# Nanobody variants against a bacterial plasmid stabilization protein

Target, a bacterial plasmid stabilization protein: MEIFQTADFTKQLRKFPKDSLRLYMVQEKRFRENLRDPRLHMKKLQGLDGVYSFRVTRLYRVLFYFQSSDAVVFFAIGHRKDVYR

Starting nanobody (VHH), numbered sequentially along the chain: EVQLVESGGGLVQPGGSLRLSCAASGFTFSIFIMSWVRQAPGKGLEWIGRIRNSRTIKYNPSLESLVTISRDNSKNTLYLQMNSLRAEDTATYYCARDAFKLGSSGLYLYMDVWGQGTTVTVSS

The predicted pose of the binder on its target:
Amino acid sequence: MEIFQTADFTKQLRKFPKDSLRLYMVQEKRFRENLRDPRLHMKKLQGLDGVYSFRVTRLYRVLFYFQSSDAVVFFAIGHRKDVYR
Amino acid sequence: EVQLVESGGGLVQPGGSLRLSCAASGFTFSIFIMSWVRQAPGKGLEWIGRIRNSRTIKYNPSLESLVTISRDNSKNTLYLQMNSLRAEDTATYYCARDAFKLGSSGLYLYMDVWGQGTTVTVSS
Repeated sequence: MEIFQTADFTKQLRKFPKDSLRLYMVQEKRFRENLRDPRLHMKKLQGLDGVYSFRVTRLYRVLFYFQSSDAVVFFAIGHRKDVYR
Repeated sequence: EVQLVESGGGLVQPGGSLRLSCAASGFTFSIFIMSWVRQAPGKGLEWIGRIRNSRTIKYNPSLESLVTISRDNSKNTLYLQMNSLRAEDTATYYCARDAFKLGSSGLYLYMDVWGQGTTVTVSS
């Protein structure tokens, strides 16, 4: 699975605390190896077609969409309270 | 510098066809969702539709029968084909890059980069 990151995503990631960034790196590796890994806790978002999330921490999610069957675009990091409204 | 430049506008007879182009530079075009928007003289903005790289297109339902959106990622170009043009299709046509924004009201699309527009005039 090829992962693209938007400029907004990388900016948000740089602001992540070190402990959260470490957990992101673990989850990114899991995603690259198998996007169906149950530890990702992947969800399809309601209300916006083709947008998905996976868990990084208890409170934070990465938001993404598919560019193709073999590529995704990570575009935001969000608190679960905002992501699942 | 992120830039979008529309072209292909002009004067066209009613019933005619026109293809607009939008040249993109300064960003990875192939990974972004792109939109077309128009503004008739004295009117508000009207969203025409958007295209994902996954070939999924969503149109404004009122315009779907009149327009076709396509893209060529190898040329960093977005296209709008318009057919059976009428006087009410006279407008400035803009291409825009869509970005997702996460706010307190949830996730929404926002057009963060716009072209300068190309003018289409449909007149007999």

All structures and binding outcomes here were predicted by computation, and none was measured.

1. Changing the nanobody's isoleucine 31 to asparagine and glycine 106 to glutamine was predicted to impair binding severely. Ile31 in CDR1 had packed against target Phe4 and Val73, with a backbone hydrogen bond to target Tyr65, while Gly106 in CDR3 had only grazed target Asp82 and Arg85. The variant could not be placed reliably. A polar amide may suit that hydrophobic patch poorly, but either substitution could have been responsible. The starting design remained the incumbent.

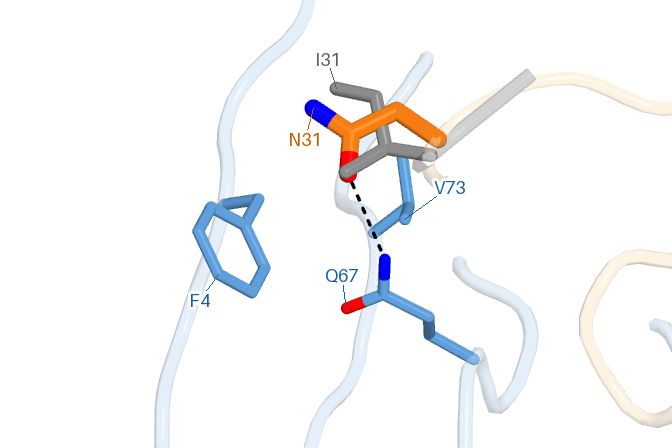
Isoleucine 31 to asparagine, with the old side chain in gray, the new one in orange, and target Phe4, Gln67 and Val73 in blue. These views use one predicted model apiece and draw its polar contacts as dashes; the text counts only contacts that most of the models share.

2. The variant with isoleucine 31 to methionine and phenylalanine 100 to valine underperformed the incumbent in silico. Met31 kept the contacts of Ile31. In CDR3, Phe100 had lain against target Leu48, Val51, Tyr65 and Phe75, whereas Val100 reached only the aromatic pair. The smaller side chain probably left this surface underfilled, although binder Leu107 gained a contact with target Leu45 and the methionine may have shared the blame.

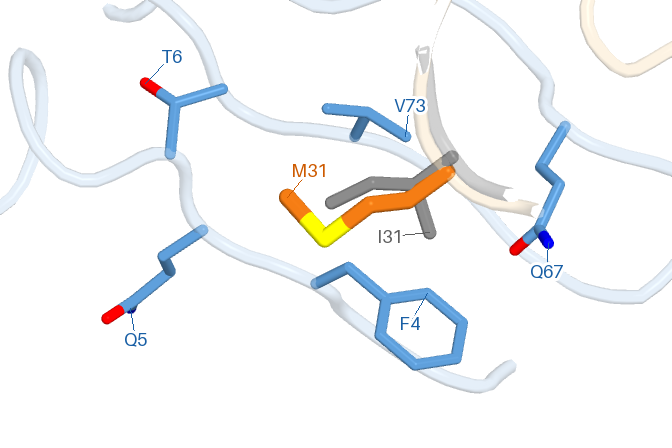
Isoleucine 31 to methionine, beside target Phe4, Thr6 and Val73.

3. Isoleucine 33 to leucine with phenylalanine 100 to arginine gave a much poorer predicted binder. Ile33 in CDR1 and Phe100 had both rested on target Tyr65, and no dependable pose emerged for their replacements. Putting a charge into the hydrophobic site of Phe100 was a likely cause, though it was not tested alone.

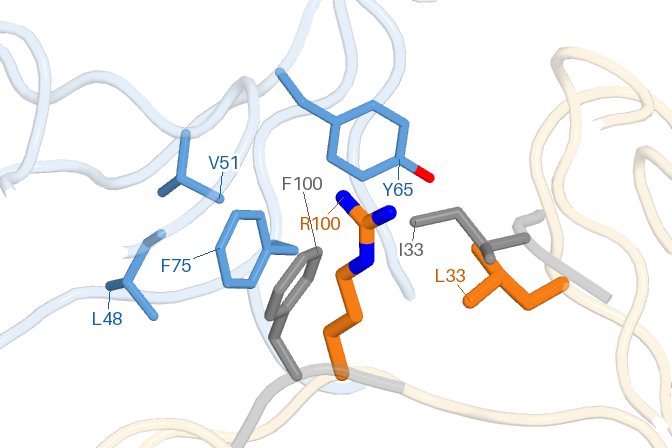
Phenylalanine 100 to arginine and isoleucine 33 to leucine, with target Leu48, Val51, Tyr65 and Phe75.

4. Lysine 101 to glycine, in CDR3, was far inferior by the score. Lys101 had made no lasting contact with the target, so the contacts did not explain why the variant lacked a credible pose. Glycine may have loosened the loop between binder Phe100 and Leu102, both of which touched the target.

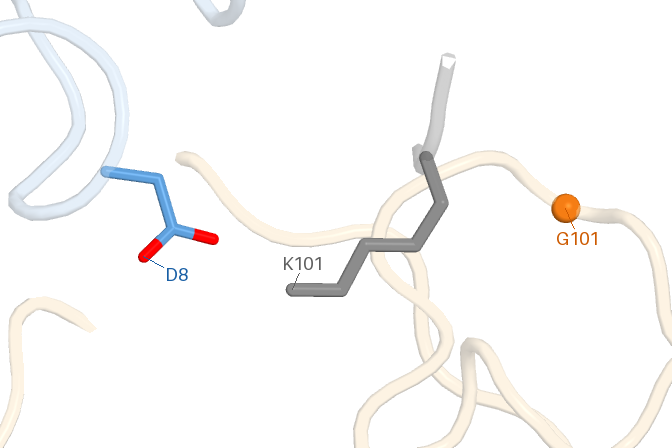
Lysine 101 to glycine, overlaid on the earlier design's pose near target Asp8.

5. Together, glycine 106 to tyrosine and leucine 107 to valine were predicted to impair binding. Tyr106 found no stable partner. Leu107 in CDR3 had covered target Leu48, Val51, Leu63 and Phe75, of which the shorter valine retained only Leu48 and Phe75. Reduced hydrophobic reach was a plausible cost, but could not be separated from the loss of glycine.

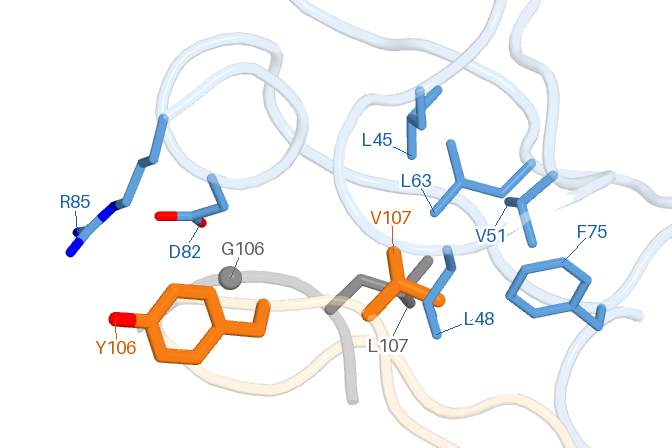
Leucine 107 to valine and glycine 106 to tyrosine, with target Leu48, Val51, Leu63, Phe75, Asp82 and Arg85.

6. On its own, isoleucine 31 to methionine made a poorer predicted binder. Met31 preserved the packing on target Phe4 and the backbone bond to target Tyr65, but exchanged target Val73 for Thr6. A hydrogen bond from binder Ser30 to target Gln67 and packing of binder Asn53 on target Tyr65 were gained without making up the difference. Compact, branched isoleucine seemed to fit this patch better than a long, flexible chain.

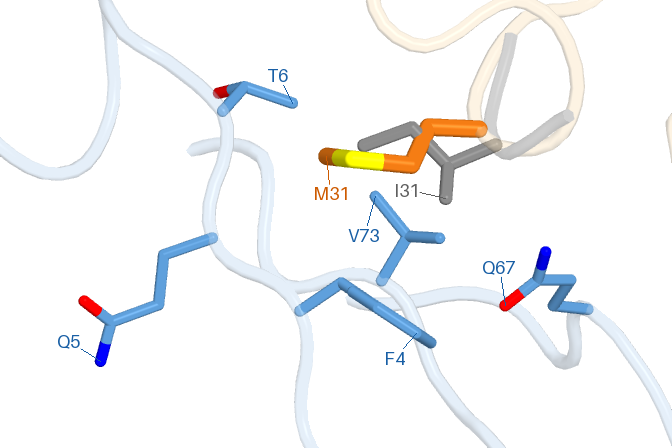
Isoleucine 31 to methionine, among target Phe4, Gln5, Thr6, Gln67 and Val73.

7. A variant combining phenylalanine 100 to methionine and leucine 102 to arginine underperformed by a wide margin in silico. Leu102 in CDR3 had sat against target Gly78, Asp82 and Val83. Arginine could in principle pair with that aspartate, but the modelled complex was too uncertain to show new contacts. The lost aromatic ring, the added charge or both may have been at fault.

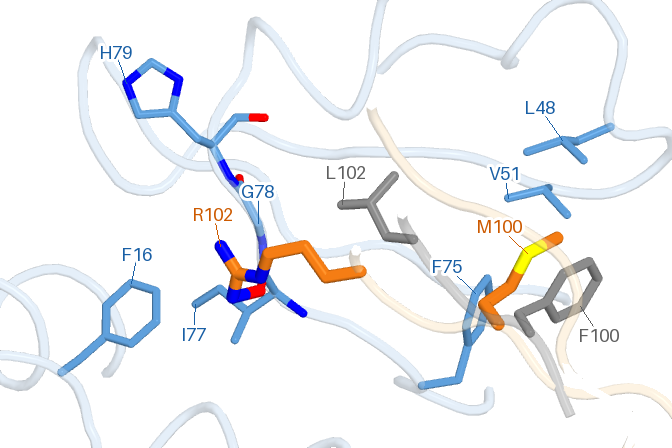
Leucine 102 to arginine and phenylalanine 100 to methionine, near target Leu48, Val51, Phe75 and Gly78.

8. Arginine 52 to glutamine, in CDR2, was predicted to improve binding. Arg52 had hydrogen-bonded to the backbone of target Asp49, in a loop. Gln52 instead bonded to the backbone of target Phe66 and packed against target Tyr65, both in a strand. The shorter, neutral amide, which can donate and accept hydrogen bonds, apparently matched that strand well. This variant became the incumbent.

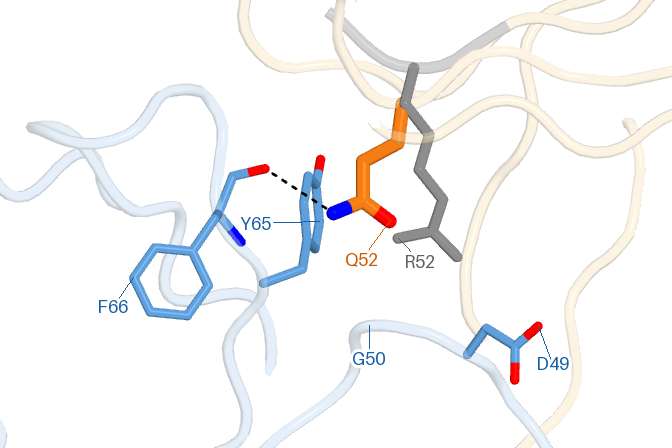
Arginine 52 to glutamine, with target Asp49, Gly50, Tyr65 and Phe66.

9. With glycine 106 to tryptophan, the design was a far poorer predicted binder than the incumbent. Glycine's glancing contacts with target Asp82 and Arg85 gave way to a complex with no reliable arrangement. The loop may depend on glycine's small size or backbone freedom. Bulk alone was an incomplete explanation, since the variant carrying Tyr106 had kept a pose.

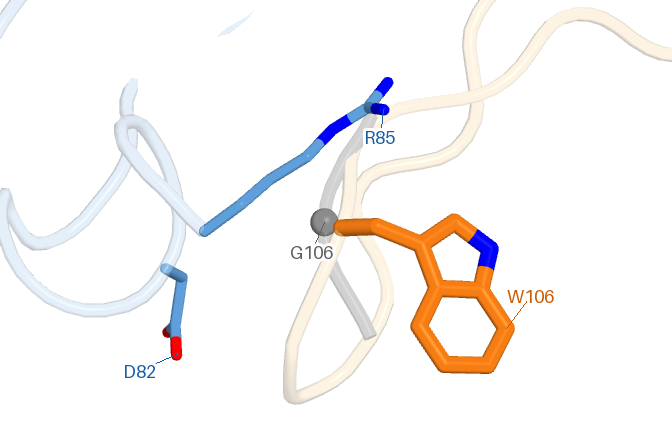
Glycine 106 to tryptophan, beside target Asp82 and Arg85.

10. The pairing of lysine 58 to arginine and leucine 107 to tyrosine was superior by the score. In CDR2, Arg58 brushed target Asp49, where lysine had made no consistent contact. Tyr107 kept leucine's contact with target Leu63 but left Leu48 and Phe75 for Ala76, Gly78 and Asp82, while binder Leu102 lost target Val83. A ring with a polar tip may suit this partly polar surface, although the gain could not be assigned to either substitution. Both joined Gln52 in the new incumbent.

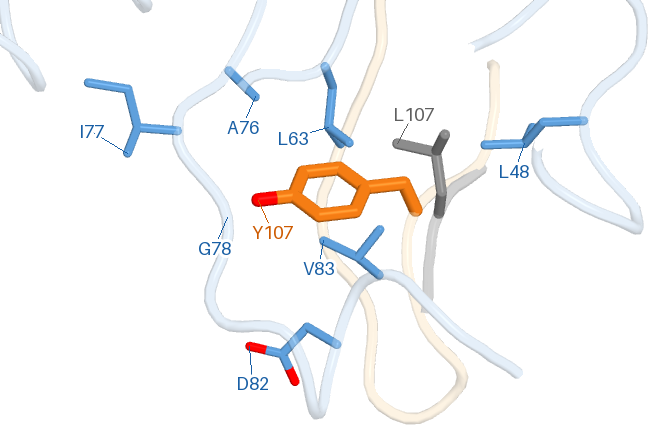
Leucine 107 to tyrosine, with target Leu48, Leu63, Ala76, Gly78 and Asp82.

11. Threonine 56 to isoleucine plus tyrosine 107 to leucine underperformed in silico. In CDR2, Ile56 lightly touched target Asp49, as threonine had, and also Gly50. Leu107 returned to target Leu48, Leu63 and Phe75. Binder Leu102 regained target Val83, and the backbone of binder Ser104 bonded to target Arg85. These gains may not have offset the loss of tyrosine, though Ile56 could also have contributed.

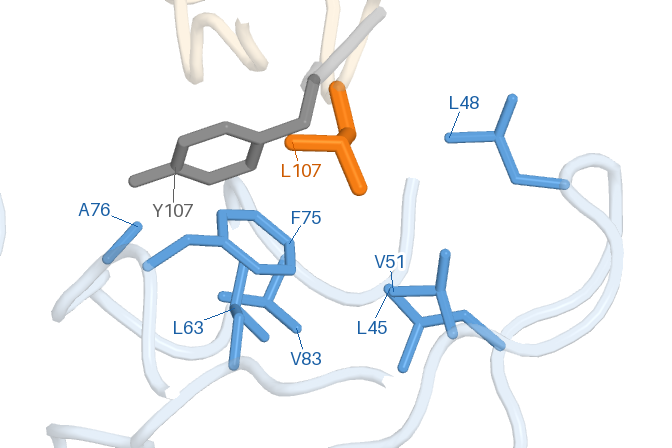
Tyrosine 107 to leucine, near target Leu48, Leu63, Phe75, Ala76 and Val83.

12. Serine 105 to glycine left predicted binding essentially unchanged. Either residue at this CDR3 position only skimmed target Arg85, suggesting that the hydroxyl added little. The incumbent kept its serine.

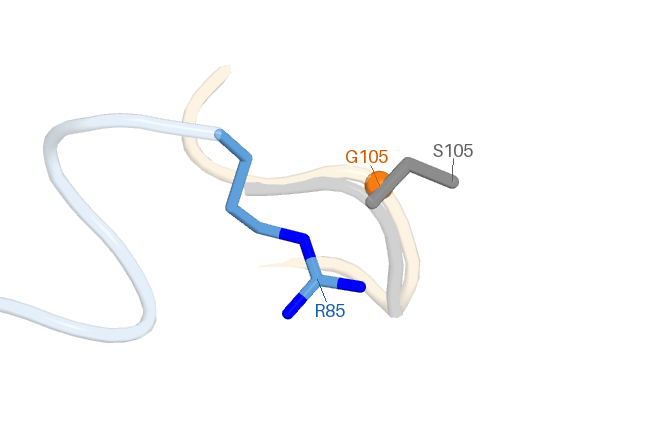
Serine 105 to glycine, next to target Arg85.

13. Combining isoleucine 33 to leucine with tyrosine 107 to leucine proved inferior by the score. Leu33 leaned on target Tyr65 just as isoleucine had, while Leu107 and its CDR3 neighbours repeated the contact changes of variant 11. The recurrence pointed to removal of tyrosine as the shared cost, although a second substitution was again present.

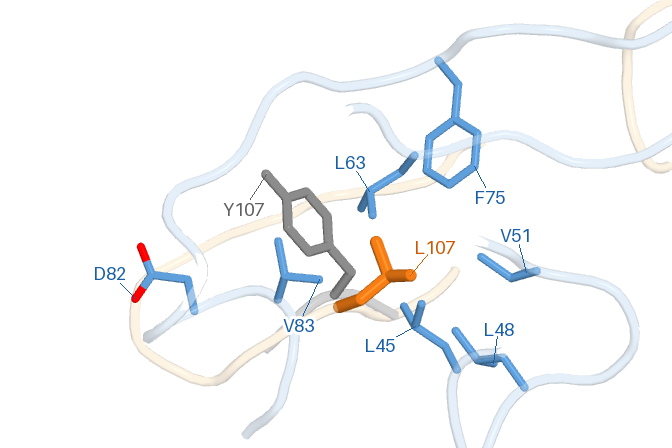
Tyrosine 107 to leucine, with target Leu48, Leu63, Phe75, Asp82 and Val83.

14. Tyrosine 107 to isoleucine, made alone, was predicted to impair binding. Like leucine, Ile107 settled on target Leu48, Leu63 and Phe75, giving up Ala76, Gly78 and Asp82. Binder Lys101 gained a salt bridge to target Asp8, and binder Leu102 gained packing on target Leu63 and Gly78. However, binder Gln52 lost its bond to target Phe66, and binder Phe100 lost target Leu48. This isolated a preference for tyrosine, perhaps because it reached further while leaving other contacts intact.

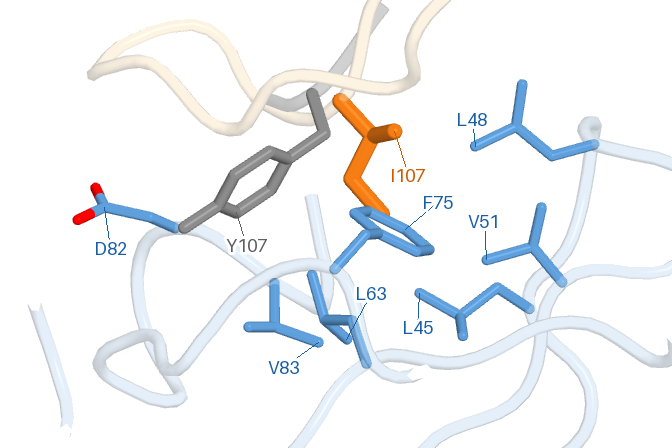
Tyrosine 107 to isoleucine, among target Leu48, Leu63, Phe75 and Asp82.

15. Arginine 55 to histidine, in CDR2, came out about level with the incumbent in silico. Arg55 had made marginal contact with target Ser69 and His55 made none that persisted, so little seemed to depend on it. The substitution was not carried forward.

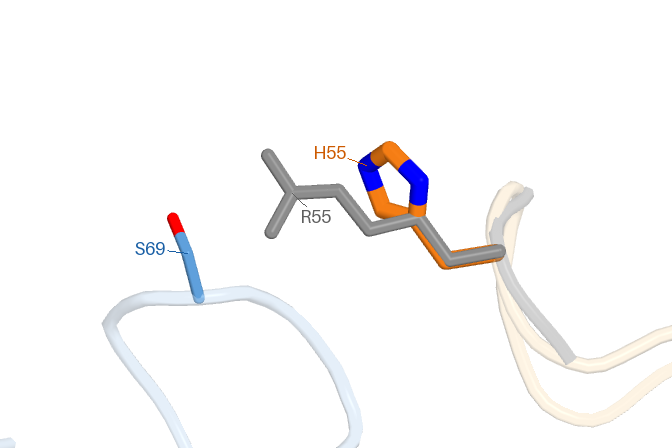
Arginine 55 to histidine, near target Ser69.

16. Alanine 99 to valine, in CDR3, yielded a better predicted binder and was retained. Neither residue was in sustained contact with the target, so direct contacts did not account for the gain. The branched side chain may have steadied the loop beside binder Phe100.

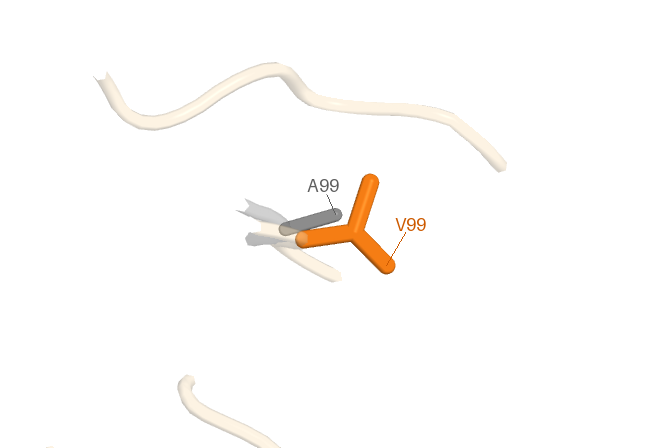
Alanine 99 to valine, with no target residue close enough to be drawn.

The best design overall was variant 16, which carried Gln52, Arg58, Val99 and Tyr107. It far outperformed the starting nanobody in silico, and its interface was predicted with confidence.

Final nanobody: EVQLVESGGGLVQPGGSLRLSCAASGFTFSIFIMSWVRQAPGKGLEWIGRIQNSRTIRYNPSLESLVTISRDNSKNTLYLQMNSLRAEDTATYYCARDVFKLGSSGYYLYMDVWGQGTTVTVSS

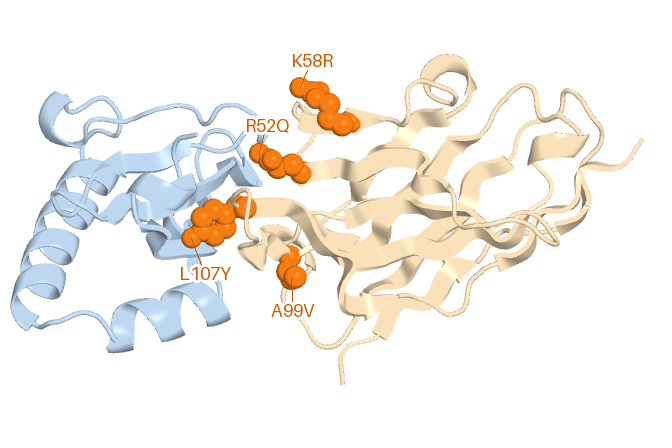
The whole final complex, with the target in pale blue, the binder in pale orange and the side chains that differ from the start as orange spheres.

The predictions favored hydrophobic coverage of the target's strands and the adjoining loop. In the final model, binder Ile31 lay on target Phe4 and Val73, binder Ile33 on target Tyr65, and binder Phe100 across target Leu48, Val51, Tyr65 and Phe75. Branched isoleucine was preferred to methionine at position 31. A large aromatic ring appeared best at 100, although every replacement there came with a second substitution. At 107, tyrosine was favored over aliphatic residues and reached target Leu63, Ala76 and Asp82, the last also contacted by binder Leu102.

The favored polar contacts came mainly from CDR2. A neutral amide, Gln52, bonded to the backbone of target Gly50 and Phe66, and binder Asn53 also bonded to the Phe66 backbone. Binder Arg58 formed a salt bridge with target Asp49, though its separate benefit was never established.

The predictions also favored Val99, Lys101 and Gly106 in CDR3, which had little or no target contact and may have shaped the loop. Binder positions 55 and 105 tolerated the substitutions tried. The changes to avoid were glycine at 101, large residues at 106 and, on the weaker evidence of paired substitutions, polar or charged side chains at 31, 100 and 102.